# Mutations in a minibinder against dUTPase

The target is deoxyuridine 5'-triphosphate nucleotidohydrolase from Methanocaldococcus jannaschii.

Target sequence: IIGANTSKNFFDNLEEEQIQQCGIDLRVWKIFKIEGEGVIDFSNEKRKLPNYIEIFNSEKDEHIKLDRGVYIVKVADYIKIPENVAGFAYPRSSLLRMGATLYSAVHDPGYEGRPEYLMQVFNPITIYKYARIAQIVFVECRDVKGVYEGIYKGR

Starting binder sequence: SVEDDQEFFMAQMQQMQEMMAEYMSEEDMEQIMQLMEEFLEEAGLSMEDFMTGEGMSEEDRAMFLMAFANFFQFVQQIVAFLRRQRERQH

Here is the predicted structure of the unmutated complex.
């Protein structure tokens, strides 16, 4: 694991509280509610994403109360992952203890942007602007080859 | 019971450590274990309190196990990634 003293350099504007021993805490920027039916198939020819309705924005809103449901959370932290590094995020345990969780995937080497995570709320929770909801850690990987470098860089 | 919960946790911990050992160095495993303690402490959950059984309610023990299961899933994602990297070396 790459220590936070090094991995903080993958980010632009961290607050000191975000920098932990082994990872970086991620802040909420936007929250969306999912509306409409998604379609998923074998070939992706019929693939259709549902609509995302923004219900919270840290630049405009002080806080939001989320009832039981499923949401998309976009973090405020802009990440530039080196080509030999992968990122792995998990919810803060406080979030879990409050009855909510996050689901994330591998952040590929060379990823650049602001991640989005699926959030599941089992018990009502109030989230303030820029709340720290997840922690990301980084792992070194060998000779990365792939489509990511050419297709998904930036956002 | 307290003892049943402790036995379950220790078995799961051993499984997690065995899984990590196949793909990670001892130094990396120590960092993951430190991260786990930090993760649990952030919610007011202590491995020491859990293993002694003192000062922890039945609800707190259930929360500890659920939080640990979430952390274990996170470790599984890292191991799966490292496994794929090893397979690509050929």
């Amino acid at each position: 694991i790459i220590g936070a003293n090094t991995s903080k350099n993958f980010f632009d504007n961290l607050e000191e509280e975000q920098i932990q021993q082994c990872g970086i805490d991620l802040r909420v920027w936007k929250i969306f509610k999912i509306e409409g039916e998604g379609v998923i198939d074998f070939s992706n020819e019929k693939r259709k994403l549902p609509n995302y309705i923004e219900i919270f924005n840290s630049e405009k809103d002080e806080h939001i109360k989320l009832d039981r449901g499923v949401y998309i959370v976009k973090v405020a932290d802009y990440i530039k992952i080196p080509e030999n590094v992968a990122g792995f995020a998990y919810p803060r345990s406080s979030l879990l203890r409050m009855g909510a969780t996050l689901y994330s995937a591998v952040h590929d080497p060379g990823y650049e942007g602001r991640p989005e995570y699926l959030m599941q709320v089992f018990n009502p929770i109030t989230i303030y602007k820029y709340a720290r909801i997840a922690q990301i850690v980084f792992v070194e990987c060998r000779d990365v080859k792939g489509v990511y470098e050419g297709i998904y860089k930036g956002r | 019971s307290v003892e049943d919960d402790q036995e379950f946790f220790m078995a799961q911990m051993q499984q997690m450590q065995e899984m990590m050992a196949e793909y990670m160095s001892e130094e990396d495993m120590e960092q993951i274990m430190q991260l786990m303690e930090e993760f649990l402490e952030e919610a007011g959950l202590s491995m020491e309190d859990f293993m002694t059984g003192e000062g922890m309610s039945e609800e707190d023990r259930a929360m500890f196990l659920m939080a640990f299961a979430n952390f274990f899933q996170f470790v599984q994602q890292i191991v799966a990634f490292l496994r794929r990297q090893r397979e690509r070396q050929h």

Every structure and outcome here reflects a computed prediction of the interface rather than a laboratory measurement.

1. What does Q34E/F39Y/M47V/F74L do to the starting binder? It is predicted to improve binding slightly, and this candidate becomes the parent sequence. Binder Tyr39 keeps phenylalanine's packing against target Tyr90 and Ser93, trades Leu96 for Arg92, and adds a hydrogen bond to the Pro91 backbone, presumably through its hydroxyl. That may outweigh the lost contacts of binder position 34 with target Gln21 and position 74 with Val137.

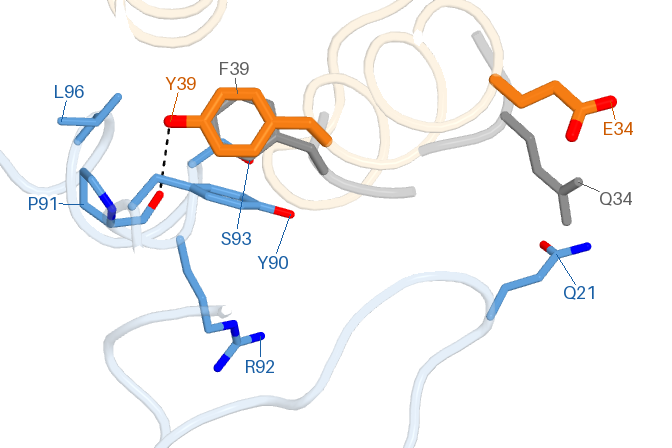
F39Y and Q34E, with old side chains gray, new ones orange, and target residues including Gln21, Tyr90 and Pro91 blue. Here and below, any dashes link polar atoms that lie close in one sampled model; a bond that most other predictions lack is treated as absent in the text.

2. How does Q31M/Y39N/Q77F/R84H fare? It is predicted to be severely damaging and is dropped. No reliable binding arrangement emerges, so the new contacts are unknown. Removing the binder's Tyr39 ring from target Tyr90 is a plausible cause, though the other mutations may contribute.

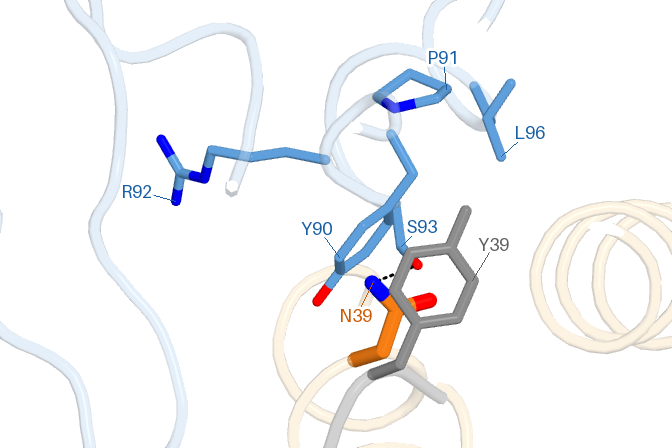
Y39N with target Tyr90, Pro91, Arg92 and Ser93.

3. Does Y23E/D28W/E38N help or hurt? The candidate slightly outperforms the parent sequence in silico and replaces it. Binder Glu23 takes over Asp28's salt bridge to target Arg142, while Trp28 covers the hydrophobic target residues Ile1 and Val139. Binder Asn38 hydrogen-bonds to target Gln21, where glutamate only packed. Any of these could supply the gain.

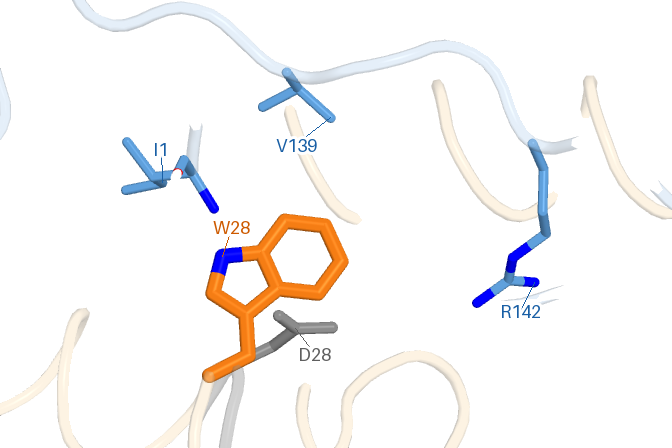
D28W with target Ile1, Val139 and Arg142.

4. What follows from Y39E alone? It is predicted to impair binding greatly and is discarded. The binder no longer has a dependable placement. Glutamate probably cannot replace a ring that lies against target Tyr90, Arg92 and Ser93, and its carboxylate cannot donate a hydrogen bond to the Pro91 backbone.

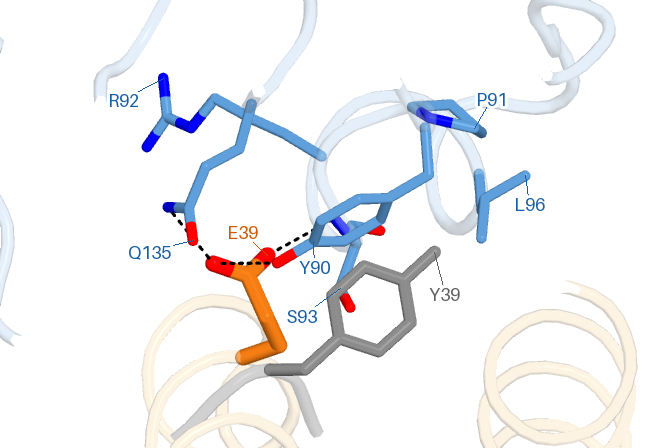
Y39E with target Tyr90, Pro91, Arg92 and Ser93.

5. How does Q77V/Q85Y compare with the parent sequence? It is predicted to bind far worse and is not kept. The mutated positions still touch target Phe88 and Cys141, respectively, so local contacts explain little. Farther away, binder Tyr39 loses its bond to target Pro91 and binder Glu42 one to Ser93, suggesting a shifted fit.

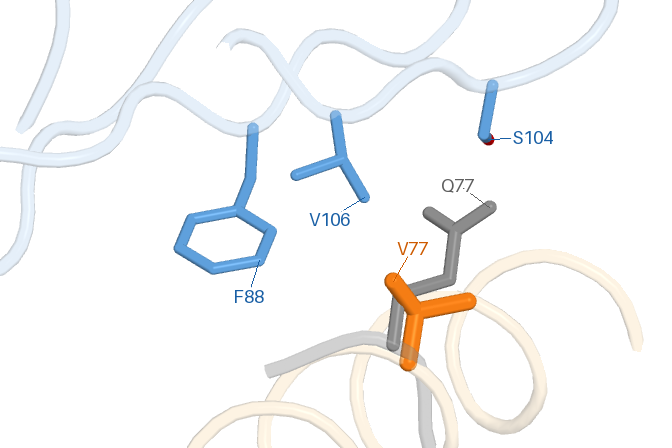
Q77V with target Phe88, Ser104 and Val106.

6. What is the effect of E34L/A43Y/Q85M? The combination is predicted to be strongly deleterious, so the parent sequence stays. Binder Ala43 fits against target Ser93 and Arg97, whereas Tyr43 reaches Arg92 and Ser94. Neighboring binder Glu42 loses its Arg92 packing and Ser93 bonds, perhaps because the bulky ring crowds it.

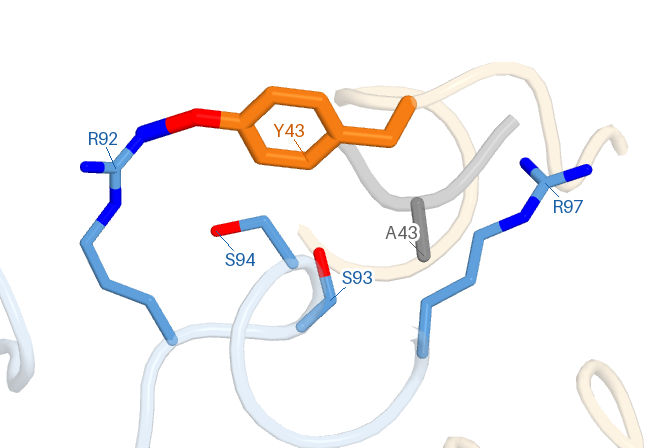
A43Y with target Arg92, Ser93, Ser94 and Arg97.

7. What happens with L35D/Q85N/Q89V? This candidate underperforms in silico and is set aside. Binder Leu35 grazes a largely nonpolar target patch including Ile1, Tyr90 and Val137; Asp35 settles against Cys22, where its charge may be poorly accommodated. Binder position 85 also gives up packing with target Cys141.

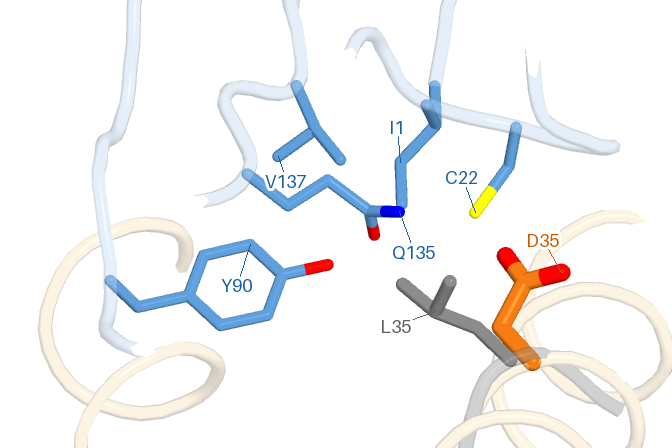
L35D with target Ile1, Cys22, Tyr90 and Val137.

8. Where does W28D/L35M/A69L/N70S lead? It is predicted to be mildly damaging and is not adopted. Binder Met35 gains packing with target Ile1 and Cys22. However, Asp28 lacks tryptophan's coverage of target Ile1 and Val139, and the shorter Ser70 scarcely reaches target Pro91 and Leu96, losses that may tip the balance.

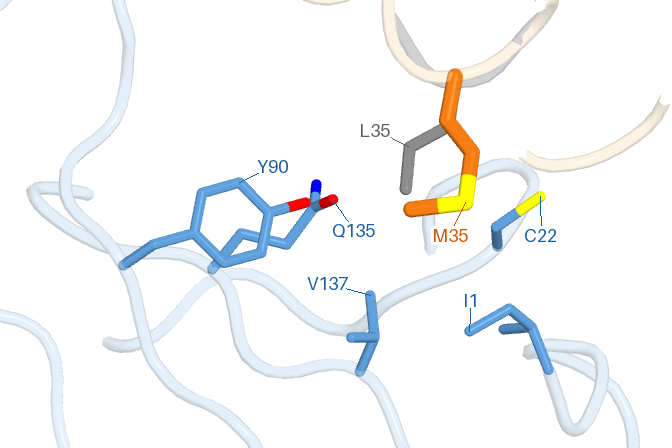
L35M with target Ile1, Cys22, Tyr90 and Val137.

9. How does W28D/M29Q/N38A/E42D turn out? It is predicted to be neutral, leaving the parent sequence in place. Binder Asp42 preserves the salt bridge to target Arg92, and Asp28 exchanges hydrophobic packing for a salt bridge to target Arg142. These charge pairs may cushion the loss of binder Asn38's bond to target Gln21 and Tyr39's to Pro91.

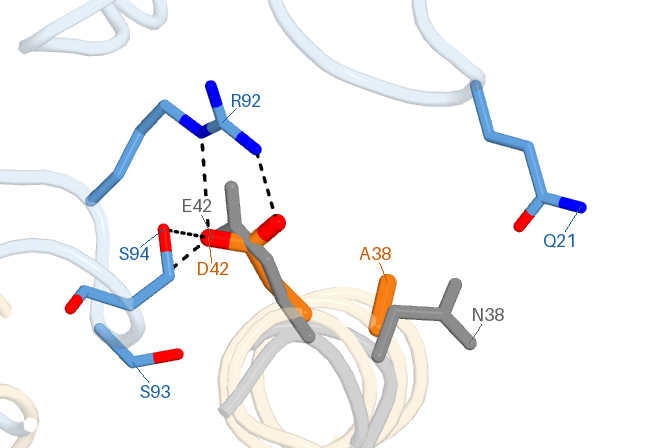
E42D and N38A with target Gln21, Arg92, Ser93 and Ser94.

10. Is Y39H/D60Y a gain or a loss? It is predicted to impair binding and is rejected. Binder His39 still meets target Tyr90 and Ser93, but the smaller ring misses Pro91 and Arg92. Replacing binder Asp60 also removes a salt bridge to target Arg97, so either mutation could be responsible.

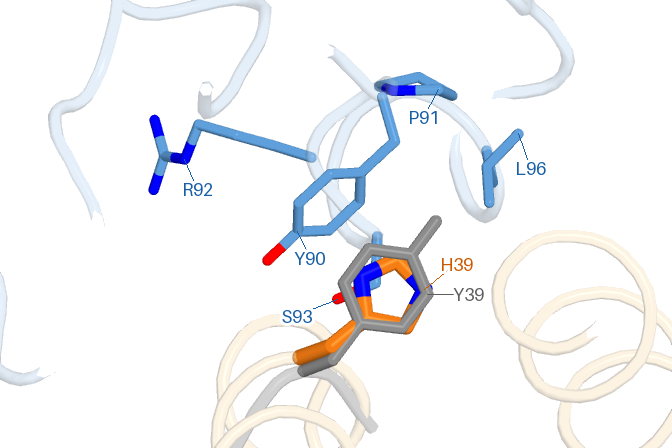
Y39H with target Tyr90, Pro91, Arg92 and Ser93.

11. What comes of Q12M/E23Y/M63A/I78V? The set is predicted to be tolerated without benefit, and the parent sequence stands. Though smaller, binder Ala63 still touches target Arg97, and Val78 keeps target Phe88 while losing Val139. Binder Tyr23 forfeits the salt bridge to target Arg142 but bonds backbone to backbone with Lys145, possibly compensating.

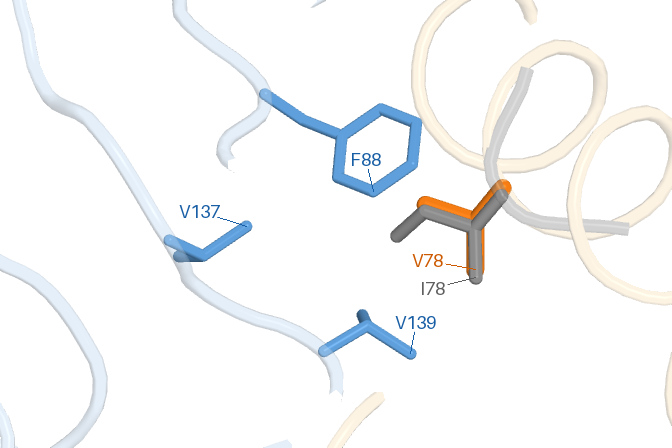
I78V with target Phe88, Val137 and Val139.

12. How does E34S/N38Q/Y39H/M63W perform? This candidate is predicted to bind worse and goes no further. Binder Ser34 and Gln38 hydrogen-bond to target Gln21, and Trp63 adds packing with target Leu96. Yet His39 again misses target Pro91 and Arg92, while binder Glu42 loses its bonds to Ser93 and Ser94. Contacts along this target stretch may matter more than those gained.

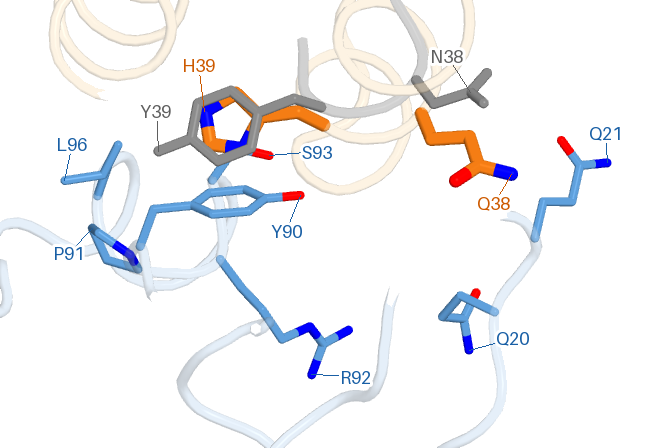
Y39H and N38Q with target Gln21, Tyr90, Pro91 and Ser93.

13. What does L45T/Q85I/Q89L bring? The mutations are predicted to be deleterious and are left behind. Binder Ile85 retains contact with target Cys141, and Leu89 finds target Val147 and Ile151. Meanwhile, binder loop position 45 loses its light contact with target Arg97, and nearby Glu42 stops bonding to target Ser93, which may outweigh the added packing.

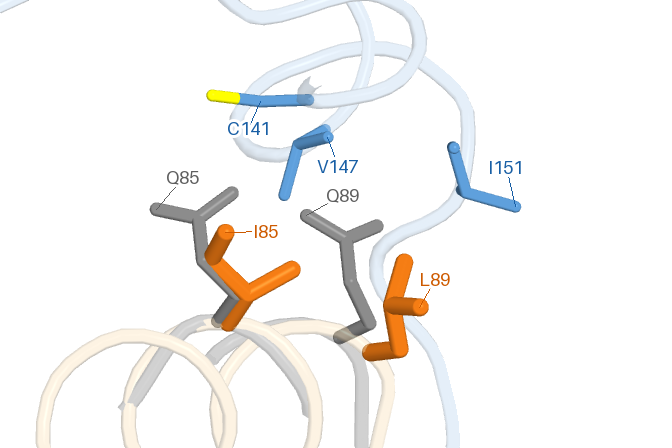
Q89L and Q85I with target Cys141, Val147 and Ile151, the old binder superimposed on the new pose.

14. Does I32M alone make a difference? It is predicted to be beneficial and joins the parent sequence. Both the old and new side chains rest against target Ile1, so the contacts do not explain the gain. Flexible, unbranched methionine may simply fit that surface more closely.

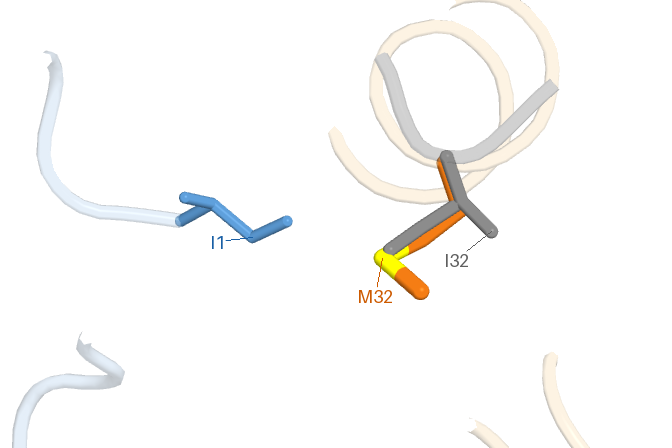
I32M with target Ile1.

15. What results from N38G/E42D/N70S/L74P? The candidate underperforms badly in silico and is abandoned. It yields no trustworthy complex to inspect. Binder Leu74 had packed against target Phe88 and Tyr90; proline there probably disrupts the helix, and Gly38 may loosen another. E42D and N70S each appeared earlier in candidates with little or no penalty, making them less likely causes.

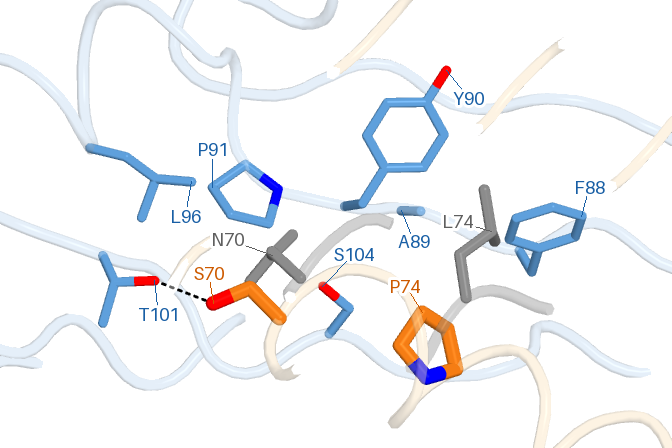
N70S and L74P with target Phe88, Tyr90, Pro91 and Leu96.

16. How does the binder respond to M29Q/A67I? The pair is predicted to be advantageous and is carried forward. Binder Ala67 only brushes target Leu96, whereas the larger Ile67 packs against both Leu96 and Ser93. Binder Met66 also gains contact with Leu96. Position 29 makes no lasting target contact before or after, so Ile67 is the likelier contributor, although it is not tested alone.

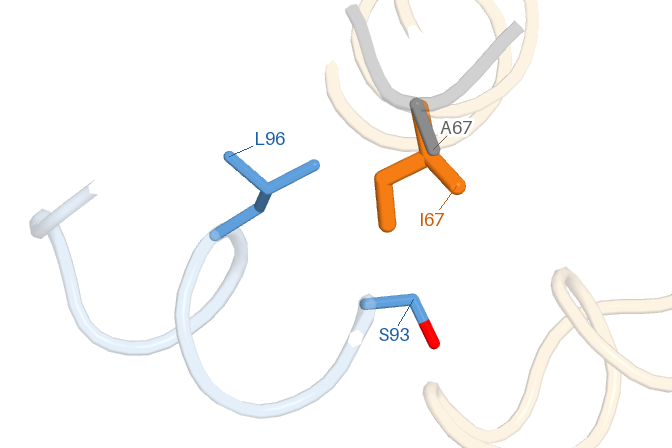
A67I with target Ser93 and Leu96.

Candidate 16 is the best overall, carrying Y23E/D28W/M29Q/I32M/Q34E/E38N/F39Y/M47V/A67I/F74L. It is predicted to bind far better than the starting binder, with moderate confidence in the modelled interface.

Final binder sequence: SVEDDQEFFMAQMQQMQEMMAEEMSEEWQEQMMELMENYLEEAGLSVEDFMTGEGMSEEDRAMFLMIFANFFQLVQQIVAFLRRQRERQH

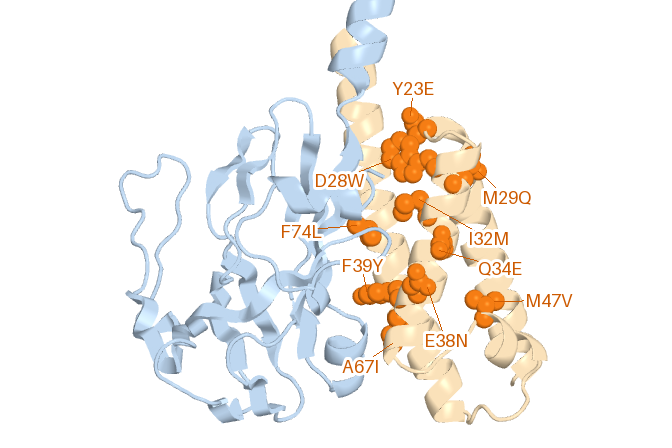
The final complex, with the target pale blue, the binder pale orange, and side chains that differ from the start as orange spheres.

The predictions favor a binder centered on the target stretch from Tyr90 to Arg97. Binder position 39 suits a large aromatic side chain, with tyrosine able to bond to the target backbone. Acidic residues at 42 and 60 pair with target Arg92 and Arg97, while a small residue at 43 appears to leave them room. Hydrophobic residues at 66 and 67, together with Asn70, cover target Leu96.

Around this center, the favored binder places Trp28 and Met32 against target Ile1, and nonpolar Leu74, Ile78 and Phe81 along the target surface formed by Phe88, Tyr90 and Val139. Methionine at 32 is the only gain shown in isolation. Binder Gln77 and Gln85 seem worth keeping, since every candidate replacing either fares worse, though always with other mutations present. Positions 23, 28, 38 and 63 look more adaptable.

The predictions argue most directly against glutamate at binder position 39. Less certainly, because the mutations come in groups, they disfavor asparagine or histidine there, aspartate at 35, a bulky ring at 43, and proline within an interface helix.